Scientist: The target is a HicB family protein from Cyanophyceae.

Target sequence: MLTYKGYTGNIEIDLDTGILFGRVLDIKDVITFQGQTVEEARQEFYNSIDDYLEFCEELGETPEQPLADQLTFQKTP

Starting antibody Fv, heavy chain (HC) then light chain (LC), each numbered straight along its chain: VH: QVQLQESGPGLVAPSQSLSITCTVSGFSLSSSRMNWVRQPPGKGLEWLGMIDYDGKTFYNSALKSRLSISKDNSKSQVFLKMNSLHTDDTARYYCARTLFAGMFYWGQGTTLTVSS VL: DIVLTQSPASLSASVGETVTITCRASGNVFNMLAWYQQKQGKSPQLLVYYASKLKDGVPSRFSGSGSGTQYSLKINSLQPDDFGSYYCQHNLLGSWTFGGGTKLEIK

Computed backbone of the complex, before any changes:
Amino acid sequence: MLTYKGYTGNIEIDLDTGILFGRVLDIKDVITFQGQTVEEARQEFYNSIDDYLEFCEELGETPEQPLADQLTFQKTP
Amino acid sequence: QVQLQESGPGLVAPSQSLSITCTVSGFSLSSSRMNWVRQPPGKGLEWLGMIDYDGKTFYNSALKSRLSISKDNSKSQVFLKMNSLHTDDTARYYCARTLFAGMFYWGQGTTLTVSS
Amino acid sequence: DIVLTQSPASLSASVGETVTITCRASGNVFNMLAWYQQKQGKSPQLLVYYASKLKDGVPSRFSGSGSGTQYSLKINSLQPDDFGSYYCQHNLLGSWTFGGGTKLEIK
Repeated sequence: MLTYKGYTGNIEIDLDTGILFGRVLDIKDVITFQGQTVEEARQEFYNSIDDYLEFCEELGETPEQPLADQLTFQKTP
Repeated sequence: QVQLQESGPGLVAPSQSLSITCTVSGFSLSSSRMNWVRQPPGKGLEWLGMIDYDGKTFYNSALKSRLSISKDNSKSQVFLKMNSLHTDDTARYYCARTLFAGMFYWGQGTTLTVSS
Repeated sequence: DIVLTQSPASLSASVGETVTITCRASGNVFNMLAWYQQKQGKSPQLLVYYASKLKDGVPSRFSGSGSGTQYSLKINSLQPDDFGSYYCQHNLLGSWTFGGGTKLEIK
């Protein structure tokens, strides 16, 4: 389980090709990353989140917060 | 606003080399993944290659020996070079910005004709 | 390299019909598959990424589905503006290809 700037991501491996791939968890948007090594995939996870944050800034939109953070701060009625 | 614009020579003789420039604005090239794609007249899309955030390049294996992709982050430009042109290389050439798992932004494309 | 086979190569349909275009991969692409629309004389435009995620601004009558080696693009209630060519494309690192395309003509 990867973490960066409050986001979490998973990594999976394709055993036939050895390619590592993953996605950012607990958000509605789909942010993915890939690498040929664990270190490369981790760096691509960091880059993909930075790219997402820059994309939100370009659009003037608030970045989506992970669902787990929302549940932590939410009070049920 | 995000913009991508390709520019190139338009017409080139066979056996010569192609150089096409993609000029971008509205985003940081240093944090972006950029692709080159071509389309021969009346035919489908063909991926040529990609340059990653840190300058690592990936190429279509069938064309790899003839292709070179580079960028200049300070000028917001991505470059495609292709050597040993054939008439089959006549196509519209696009640059495209990849986000997540898709090419979200495309240039208008520039036409290259390879002819004597 | 993974090969994408699109079918059909061409398709004619009437306004209001539902059409489905398929893309078969020669190996698992792990939902790293996108769909593009290209109207005559225009640049391609992204419709769907990660197999089923609709790009913001794309009408909800478009939907993507599938997994593994089998993927589909569905267009409900076909509109005149949907005329054009459609391409699938995978973006798994080190192996990037487009499908051969499907030309959609409105009757």

The structures and the direction of every binding change here are computed, and no measurement has confirmed them. First candidate: do HC p.Arg33Tyr in CDR-H1, with HC p.Arg97Asn and HC p.Leu99Phe in CDR-H3, weaken or strengthen binding to the target?

Colleague: They weaken it by a large margin, according to the prediction, so the parent sequence stays. In the parent, HC Arg33 forms a salt bridge with the target's Glu44, HC Arg97 does the same with the target's Asp51 and Glu58, and HC Leu99 rests against the target's Phe55. The model of the candidate doesn't settle on one reliable arrangement, so its new contacts can't be read. Losing two positive charges that face acidic residues is a likely reason, though the three replacements can't be separated.

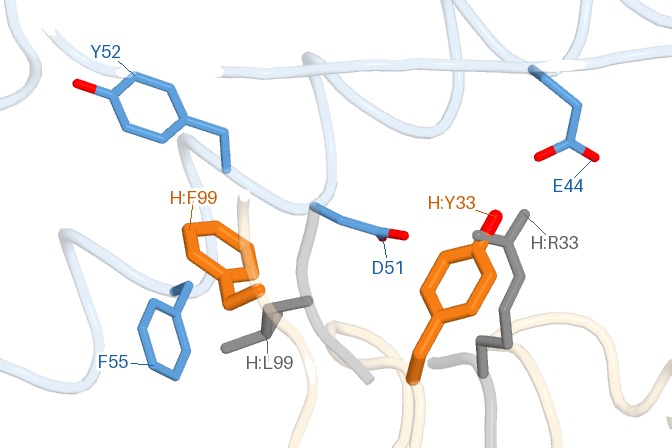
HC p.Arg33Tyr and HC p.Leu99Phe near target residues Glu44, Asp51, Tyr52 and Phe55, with the old side chains gray, the new ones orange and the target's residues blue. These views use one predicted model apiece and draw its polar contacts as dashes; the text counts only contacts that most of the models share.

Scientist: Hey, HC p.Arg33Lys in CDR-H1 plus HC p.Asp52Lys in CDR-H2: good idea or bad idea for binding?

Colleague: Good idea; predicted affinity rises, and this pair enters the parent sequence. HC Lys33 keeps the salt bridge to the target's Glu44. HC Asp52 sits near that same glutamate, negative beside negative, while HC Lys52 forms salt bridges with the target's Glu40 and Glu44. Swapping repulsion for attraction probably helps, but the two replacements arrive together.

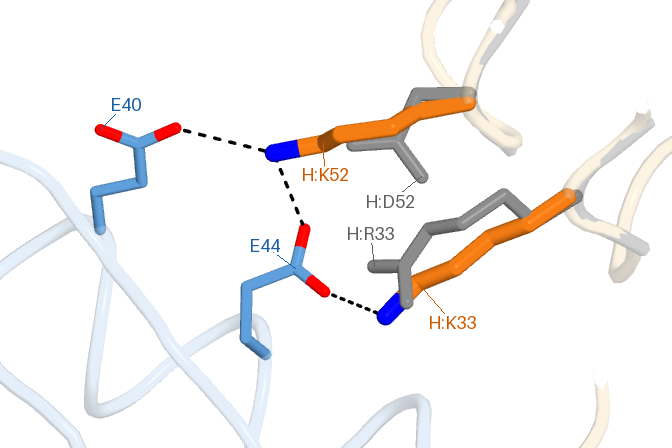
HC p.Arg33Lys and HC p.Asp52Lys near target residues Glu40 and Glu44.

Scientist: Do HC p.Tyr53Lys in CDR-H2, HC p.Leu99Trp in CDR-H3 and LC p.Leu93Met in CDR-L3 make this binder a better binder?

Colleague: No, a worse one by the prediction, and the parent sequence is kept. HC Tyr53 hydrogen-bonds to the target's Glu44 and lies against Glu44 and Asn47; HC Lys53 trades all that for a salt bridge with the target's Asp51. HC Trp99 still covers Phe55 and adds Asp51. LC Met93 keeps its backbone hydrogen bond to the target's Gln34 and also reaches Gln36. Elsewhere, HC Tyr105 loses Phe55, LC Tyr50 loses Arg23 and LC Lys53 loses its packing on Val30. Perhaps the new contacts don't repay those losses; which replacement is to blame stays open.

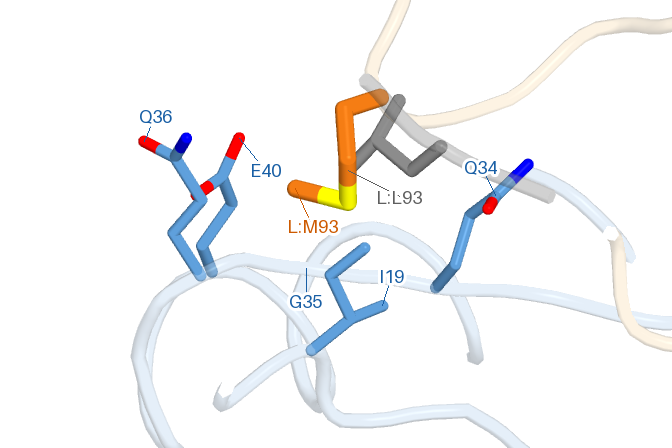
LC p.Leu93Met near target residues Ile19, Gln34, Gly35, Gln36 and Glu40.

Scientist: Do HC p.Ser31Thr in CDR-H1, HC p.Phe100Lys in CDR-H3 and LC p.Phe30Trp in CDR-L1 weaken or strengthen binding?

Colleague: They strengthen it, the prediction says, and all three join the parent sequence. HC Thr31 keeps Ser31's hydrogen bond to the target's Glu54 and gains one from its backbone to Asn47. HC Phe100 packs against Ile31, Tyr52 and Phe55; HC Lys100 keeps only Phe55 of those but forms a salt bridge with the target's Asp29. LC Phe30 touches Asp14 and Phe21, whereas the larger LC Trp30 also covers Glu12 and Ile13 and hydrogen-bonds to Asp14. The added charge pairing and aromatic surface may both contribute, in shares nobody can assign here.

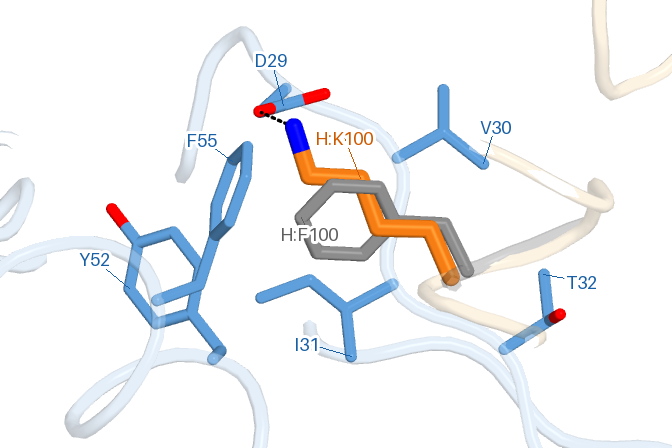
HC p.Phe100Lys near target residues Asp29, Val30, Ile31, Thr32, Tyr52 and Phe55.

Scientist: Hey, HC p.Ala101Gln in CDR-H3, on its own: good idea or bad idea?

Colleague: Good idea; binding is predicted to improve, and the parent sequence takes it up. HC Ala101 makes only slight contact with the target's Thr32. The side chain of HC Gln101 hydrogen-bonds to Thr32's backbone and packs against the residue too. A longer, polar side chain plausibly explains the gain, and here nothing else changes.

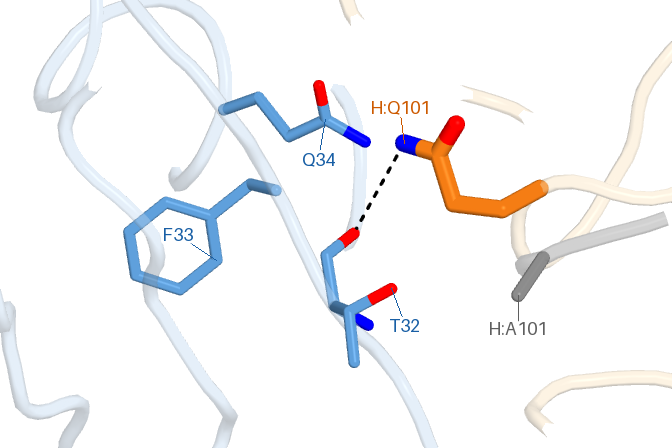
HC p.Ala101Gln near target residues Thr32, Phe33 and Gln34.

Scientist: Do HC p.Tyr53Asp in CDR-H2, HC p.Leu99Gly in CDR-H3 and LC p.Leu93Ile in CDR-L3 make it a better binder?

Colleague: No, a far worse one in the predictions, so the parent sequence stands. HC Asp53 gives up Tyr53's contacts with Glu44 and keeps only a faint touch on Asn47. HC Gly99 has no side chain to cover Asp51 and Phe55 as Leu99 does. LC Ile93 holds the backbone hydrogen bond to Gln34 but leaves Gly35 and Gln36. HC Arg97 gains Phe55 and HC Gln101 gains a hydrogen bond to Thr32, evidently too little to compensate. Lost contact surface is the likeliest reason, with the blame shared among three replacements.

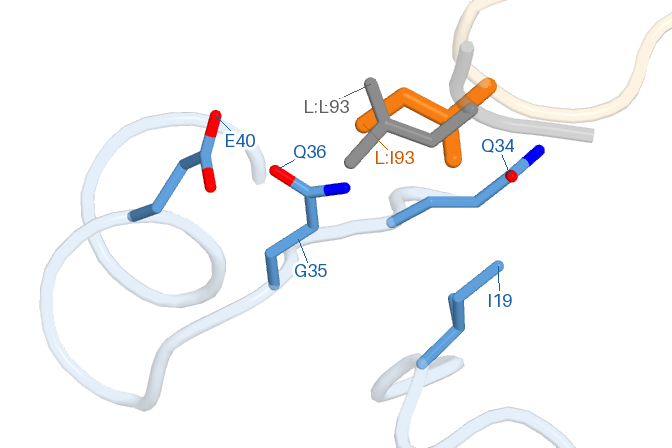
LC p.Leu93Ile near target residues Ile19, Gln34, Gly35, Gln36 and Glu40.

Scientist: Do HC p.Arg97Lys and HC p.Phe104Lys in CDR-H3, with LC p.Tyr49His in the framework, weaken or strengthen binding?

Colleague: They weaken it, by the prediction, and the parent sequence is unchanged. HC Lys97 stays paired with acid, moving from the target's Glu58 to Asp51, and also lies on Phe55. HC Phe104 packs on Phe55, but HC Lys104 has no stable contact with the target. LC Tyr49's hydrogen bond to Asp29 gives way to LC His49 resting on Val30, and LC Trp30 loses its hydrogen bond to Asp14. A charged lysine is a poor stand-in for an aromatic ring against Phe55, which may be part of the reason.

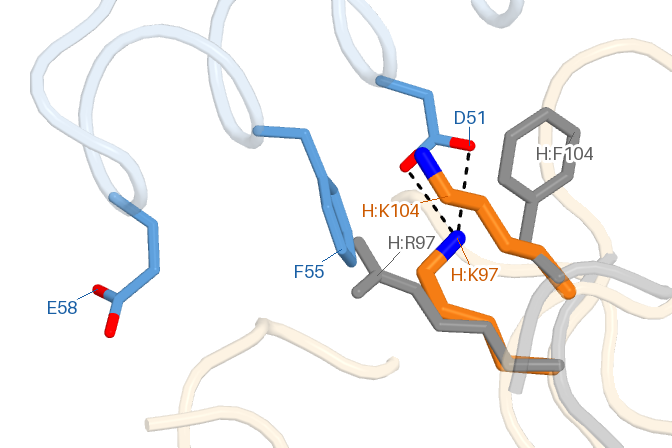
HC p.Arg97Lys and HC p.Phe104Lys near target residues Asp51, Phe55 and Glu58.

Scientist: Hey, LC p.Leu92Met in CDR-L3: good idea or bad idea?

Colleague: Neither, really; predicted binding holds about steady, and the parent sequence keeps Leu92. Both side chains pack on the target's Phe21, and LC Trp30 picks up Ile13. One flexible hydrophobic side chain replaces another, so a small effect is unsurprising.

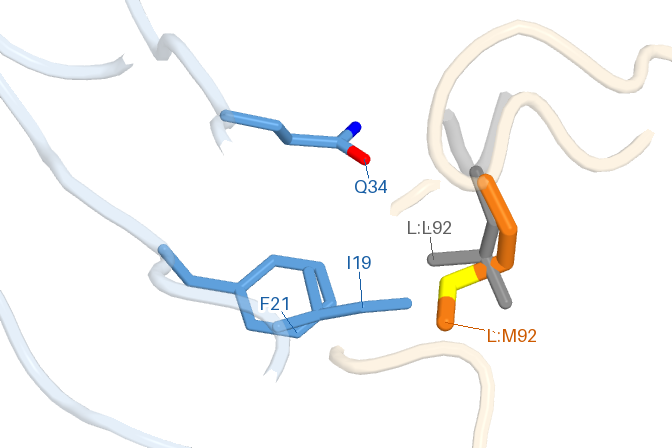
LC p.Leu92Met near target residues Ile19, Phe21 and Gln34.

Scientist: Does HC p.Lys33Leu in CDR-H1 make this a better binder?

Colleague: No, a worse one, as modelled, so Lys33 remains in the parent sequence. Its salt bridge with the target's Glu44 disappears, and HC Leu33 finds no lasting contact. HC Thr31 also loses its backbone hydrogen bond to Asn47, and HC Tyr53 its packing on Glu44. Since this is a single replacement, the drop traces to position 33, most likely through the missing positive charge.

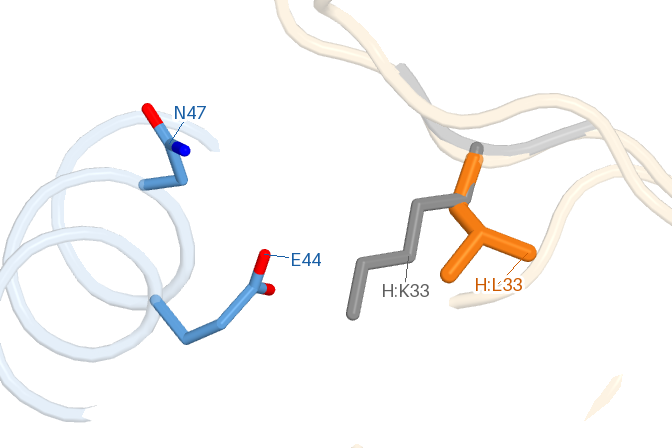
HC p.Lys33Leu near target residues Glu44 and Asn47.

Scientist: Do HC p.Tyr53Gln in CDR-H2, HC p.Leu99Thr in CDR-H3 and LC p.Met32Val in CDR-L1 weaken or strengthen binding?

Colleague: They strengthen it in the predictions, and the parent sequence now carries all three. The contacts don't obviously say why. HC Gln53 keeps Asn47 but drops Tyr53's contacts with Glu44. HC Thr99 still packs on Phe55 and adds a hydrogen bond to the target's Asp51. LC Val32 only grazes Thr32 and Gln34, where Met32 packs on Phe21 and Thr32. LC Trp30 gains Ile13, while HC Thr31 loses its backbone hydrogen bond to Asn47 and LC Lys53 its packing on Asp29 and Val30. The bond to Asp51 is one candidate reason, no more.

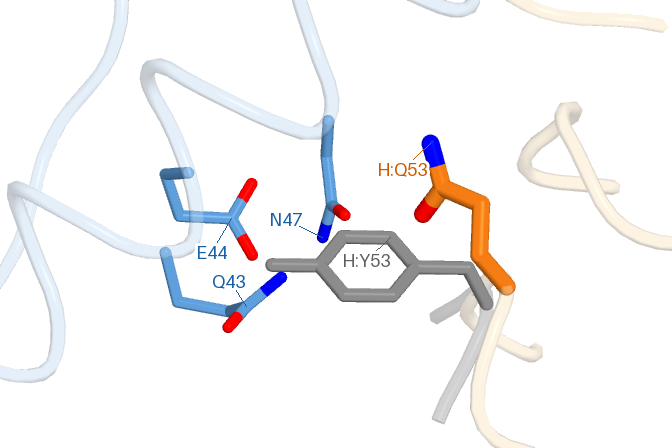
HC p.Tyr53Gln near target residues Gln43, Glu44 and Asn47.

Scientist: Hey, HC p.Phe27His in CDR-H1, HC p.Thr99Trp in CDR-H3 and LC p.Leu93Ser in CDR-L3: good idea or bad idea?

Colleague: Bad idea; binding is predicted to drop, and the parent sequence stays. HC His27 keeps Phe27's contact with Glu58 and adds Phe55. HC Trp99 spreads over Tyr52, Phe55, Cys56 and Leu59 but loses the hydrogen bond to Asp51. LC Ser93 keeps its backbone bond to Gln34 and touches Ile19, yet no longer covers Gln34, Gly35 and Gln36. HC Arg97 also loses its salt bridge with Glu58. The lost polar and charged pairings may outweigh the extra aromatic contact, but the three can't be told apart.

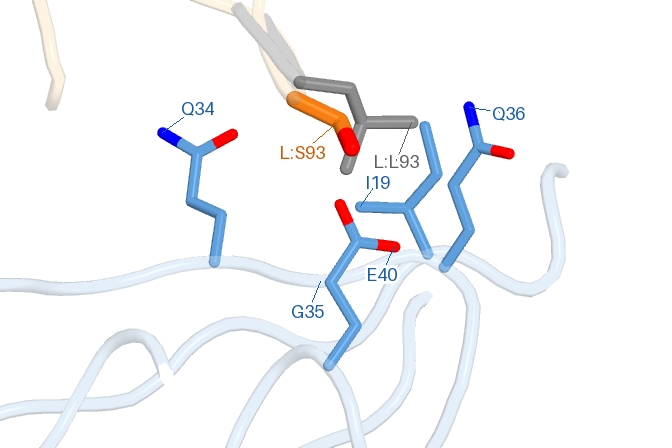
LC p.Leu93Ser near target residues Ile19, Gln34, Gly35, Gln36 and Glu40.

Scientist: Does LC p.Asn91Leu in CDR-L3 make it a better binder?

Colleague: No, it's about the same by the prediction, and Asn91 stays in the parent sequence. The hydrogen bond to the target's Gln34 comes from residue 91's backbone, so it survives the new side chain. LC Leu92 does lose its packing on Phe21, at little apparent cost.

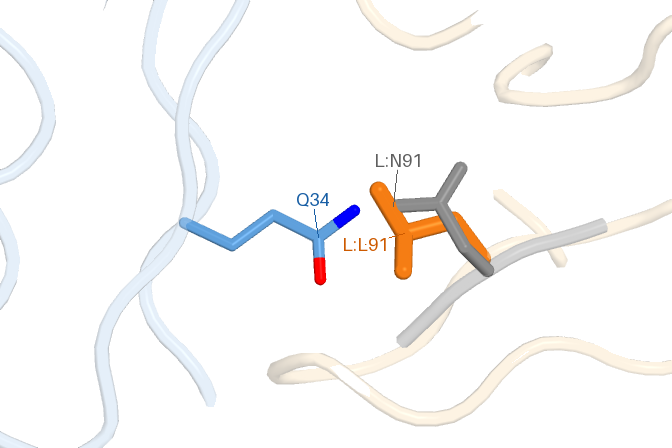
LC p.Asn91Leu near target residue Gln34.

Scientist: Do HC p.Tyr105Phe in CDR-H3 and LC p.Leu92Ile in CDR-L3 weaken or strengthen binding?

Colleague: Neither; it's predicted to be roughly steady, so the parent sequence doesn't change. HC Phe105 packs on the target's Phe55 just as Tyr105 does, which suggests the ring matters more than the hydroxyl. LC Ile92 keeps Phe21 but loses Ile19.

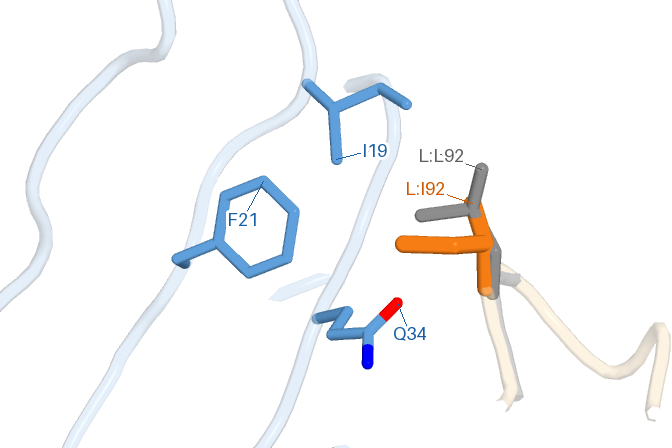
LC p.Leu92Ile near target residues Ile19, Phe21 and Gln34.

Scientist: Hey, HC p.Thr31Ile in CDR-H1: good idea or bad idea?

Colleague: Neither; computed binding barely moves, and Thr31 stays in the parent sequence. HC Thr31 makes only marginal contact with the target's Asp51 and Glu54, while HC Ile31 packs on Glu54. A greasy side chain beside a charged one probably gains little.

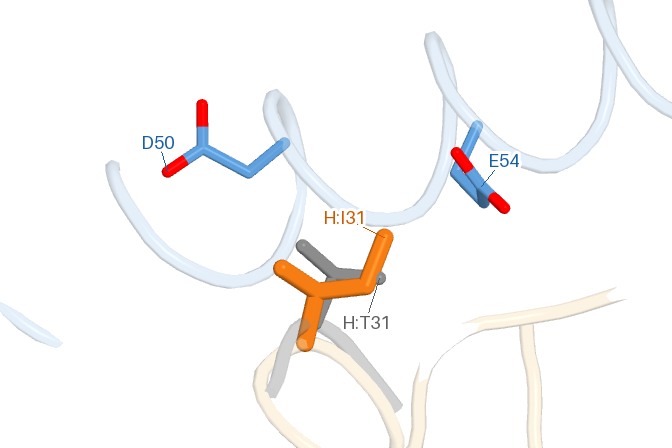
HC p.Thr31Ile near target residues Asp50 and Glu54.

Scientist: Do HC p.Lys52Val in CDR-H2 and LC p.Tyr50Glu in CDR-L2 make this a better binder?

Colleague: No, a much worse one, the prediction says, and the parent sequence holds. HC Val52 rests on the target's Glu44 but can't form Lys52's salt bridge. LC Glu50 hydrogen-bonds to Val30's backbone, yet it loses Tyr50's packing on Thr32 and sits near Asp29, another negative charge. HC Thr99's bond to Asp51 and HC Gln101's to Thr32 vanish too. Unfavorable charge at both sites is a reasonable explanation, with the shares unknown.

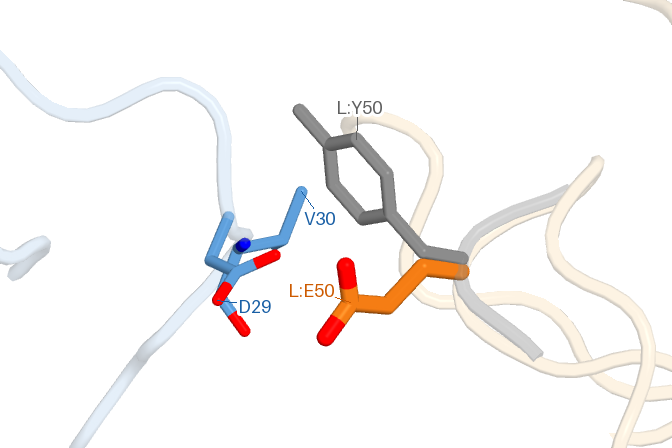
LC p.Tyr50Glu near target residues Asp29 and Val30, with the old binder laid onto the new pose.

Scientist: So which sequence is the overall best?

Colleague: The parent sequence as it stands after HC p.Tyr53Gln, HC p.Leu99Thr and LC p.Met32Val, predicted to bind far better than the start.

Final sequence, HC then LC: VH: QVQLQESGPGLVAPSQSLSITCTVSGFSLSTSKMNWVRQPPGKGLEWLGMIKQDGKTFYNSALKSRLSISKDNSKSQVFLKMNSLHTDDTARYYCARTTKQGMFYWGQGTTLTVSS VL: DIVLTQSPASLSASVGETVTITCRASGNVWNVLAWYQQKQGKSPQLLVYYASKLKDGVPSRFSGSGSGTQYSLKINSLQPDDFGSYYCQHNLLGSWTFGGGTKLEIK

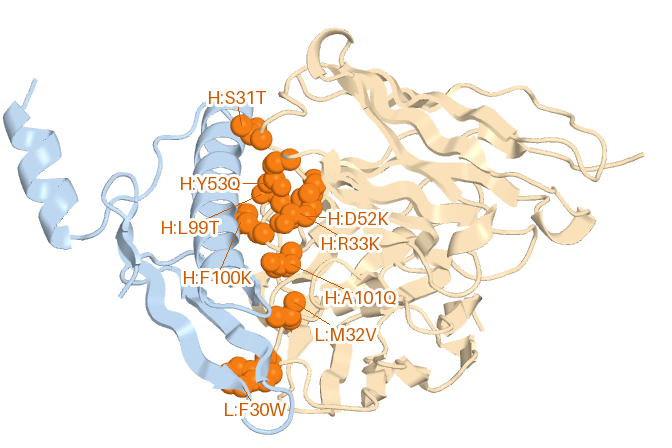
The whole final complex, with the target pale blue, the binder pale orange and the side chains that differ from the start shown as orange spheres.

Scientist: What does this target want from a binder?

Colleague: The predictions favor positive charge facing its acidic patches. HC 33 is the clearest case: Arg or Lys pairs with the target's Glu44, and Leu alone costs binding. Lys at HC 52 and HC 100, and Arg at HC 97, fit the same pattern, though those positions change only in company. Around the target's Phe55, aromatic residues at HC 104 and 105 look suitable, with Phe as good as Tyr at 105. HC 99 seems to suit Thr better than Leu, while Phe, Trp and Gly appear only in losing groups.

At HC 101, Gln is well supported for reaching Thr32's backbone. On the light chain, Trp at 30 and Tyr at 49 and 50 look favorable, as does Leu at 93, where Met, Ile and Ser all sit in losing groups. HC 31, LC 91 and LC 92 tolerate the changes tried.

What to avoid: acidic side chains near the target's Glu44 or Asp29, and trading away a lysine that holds a salt bridge. Evidence from grouped replacements remains suggestive only.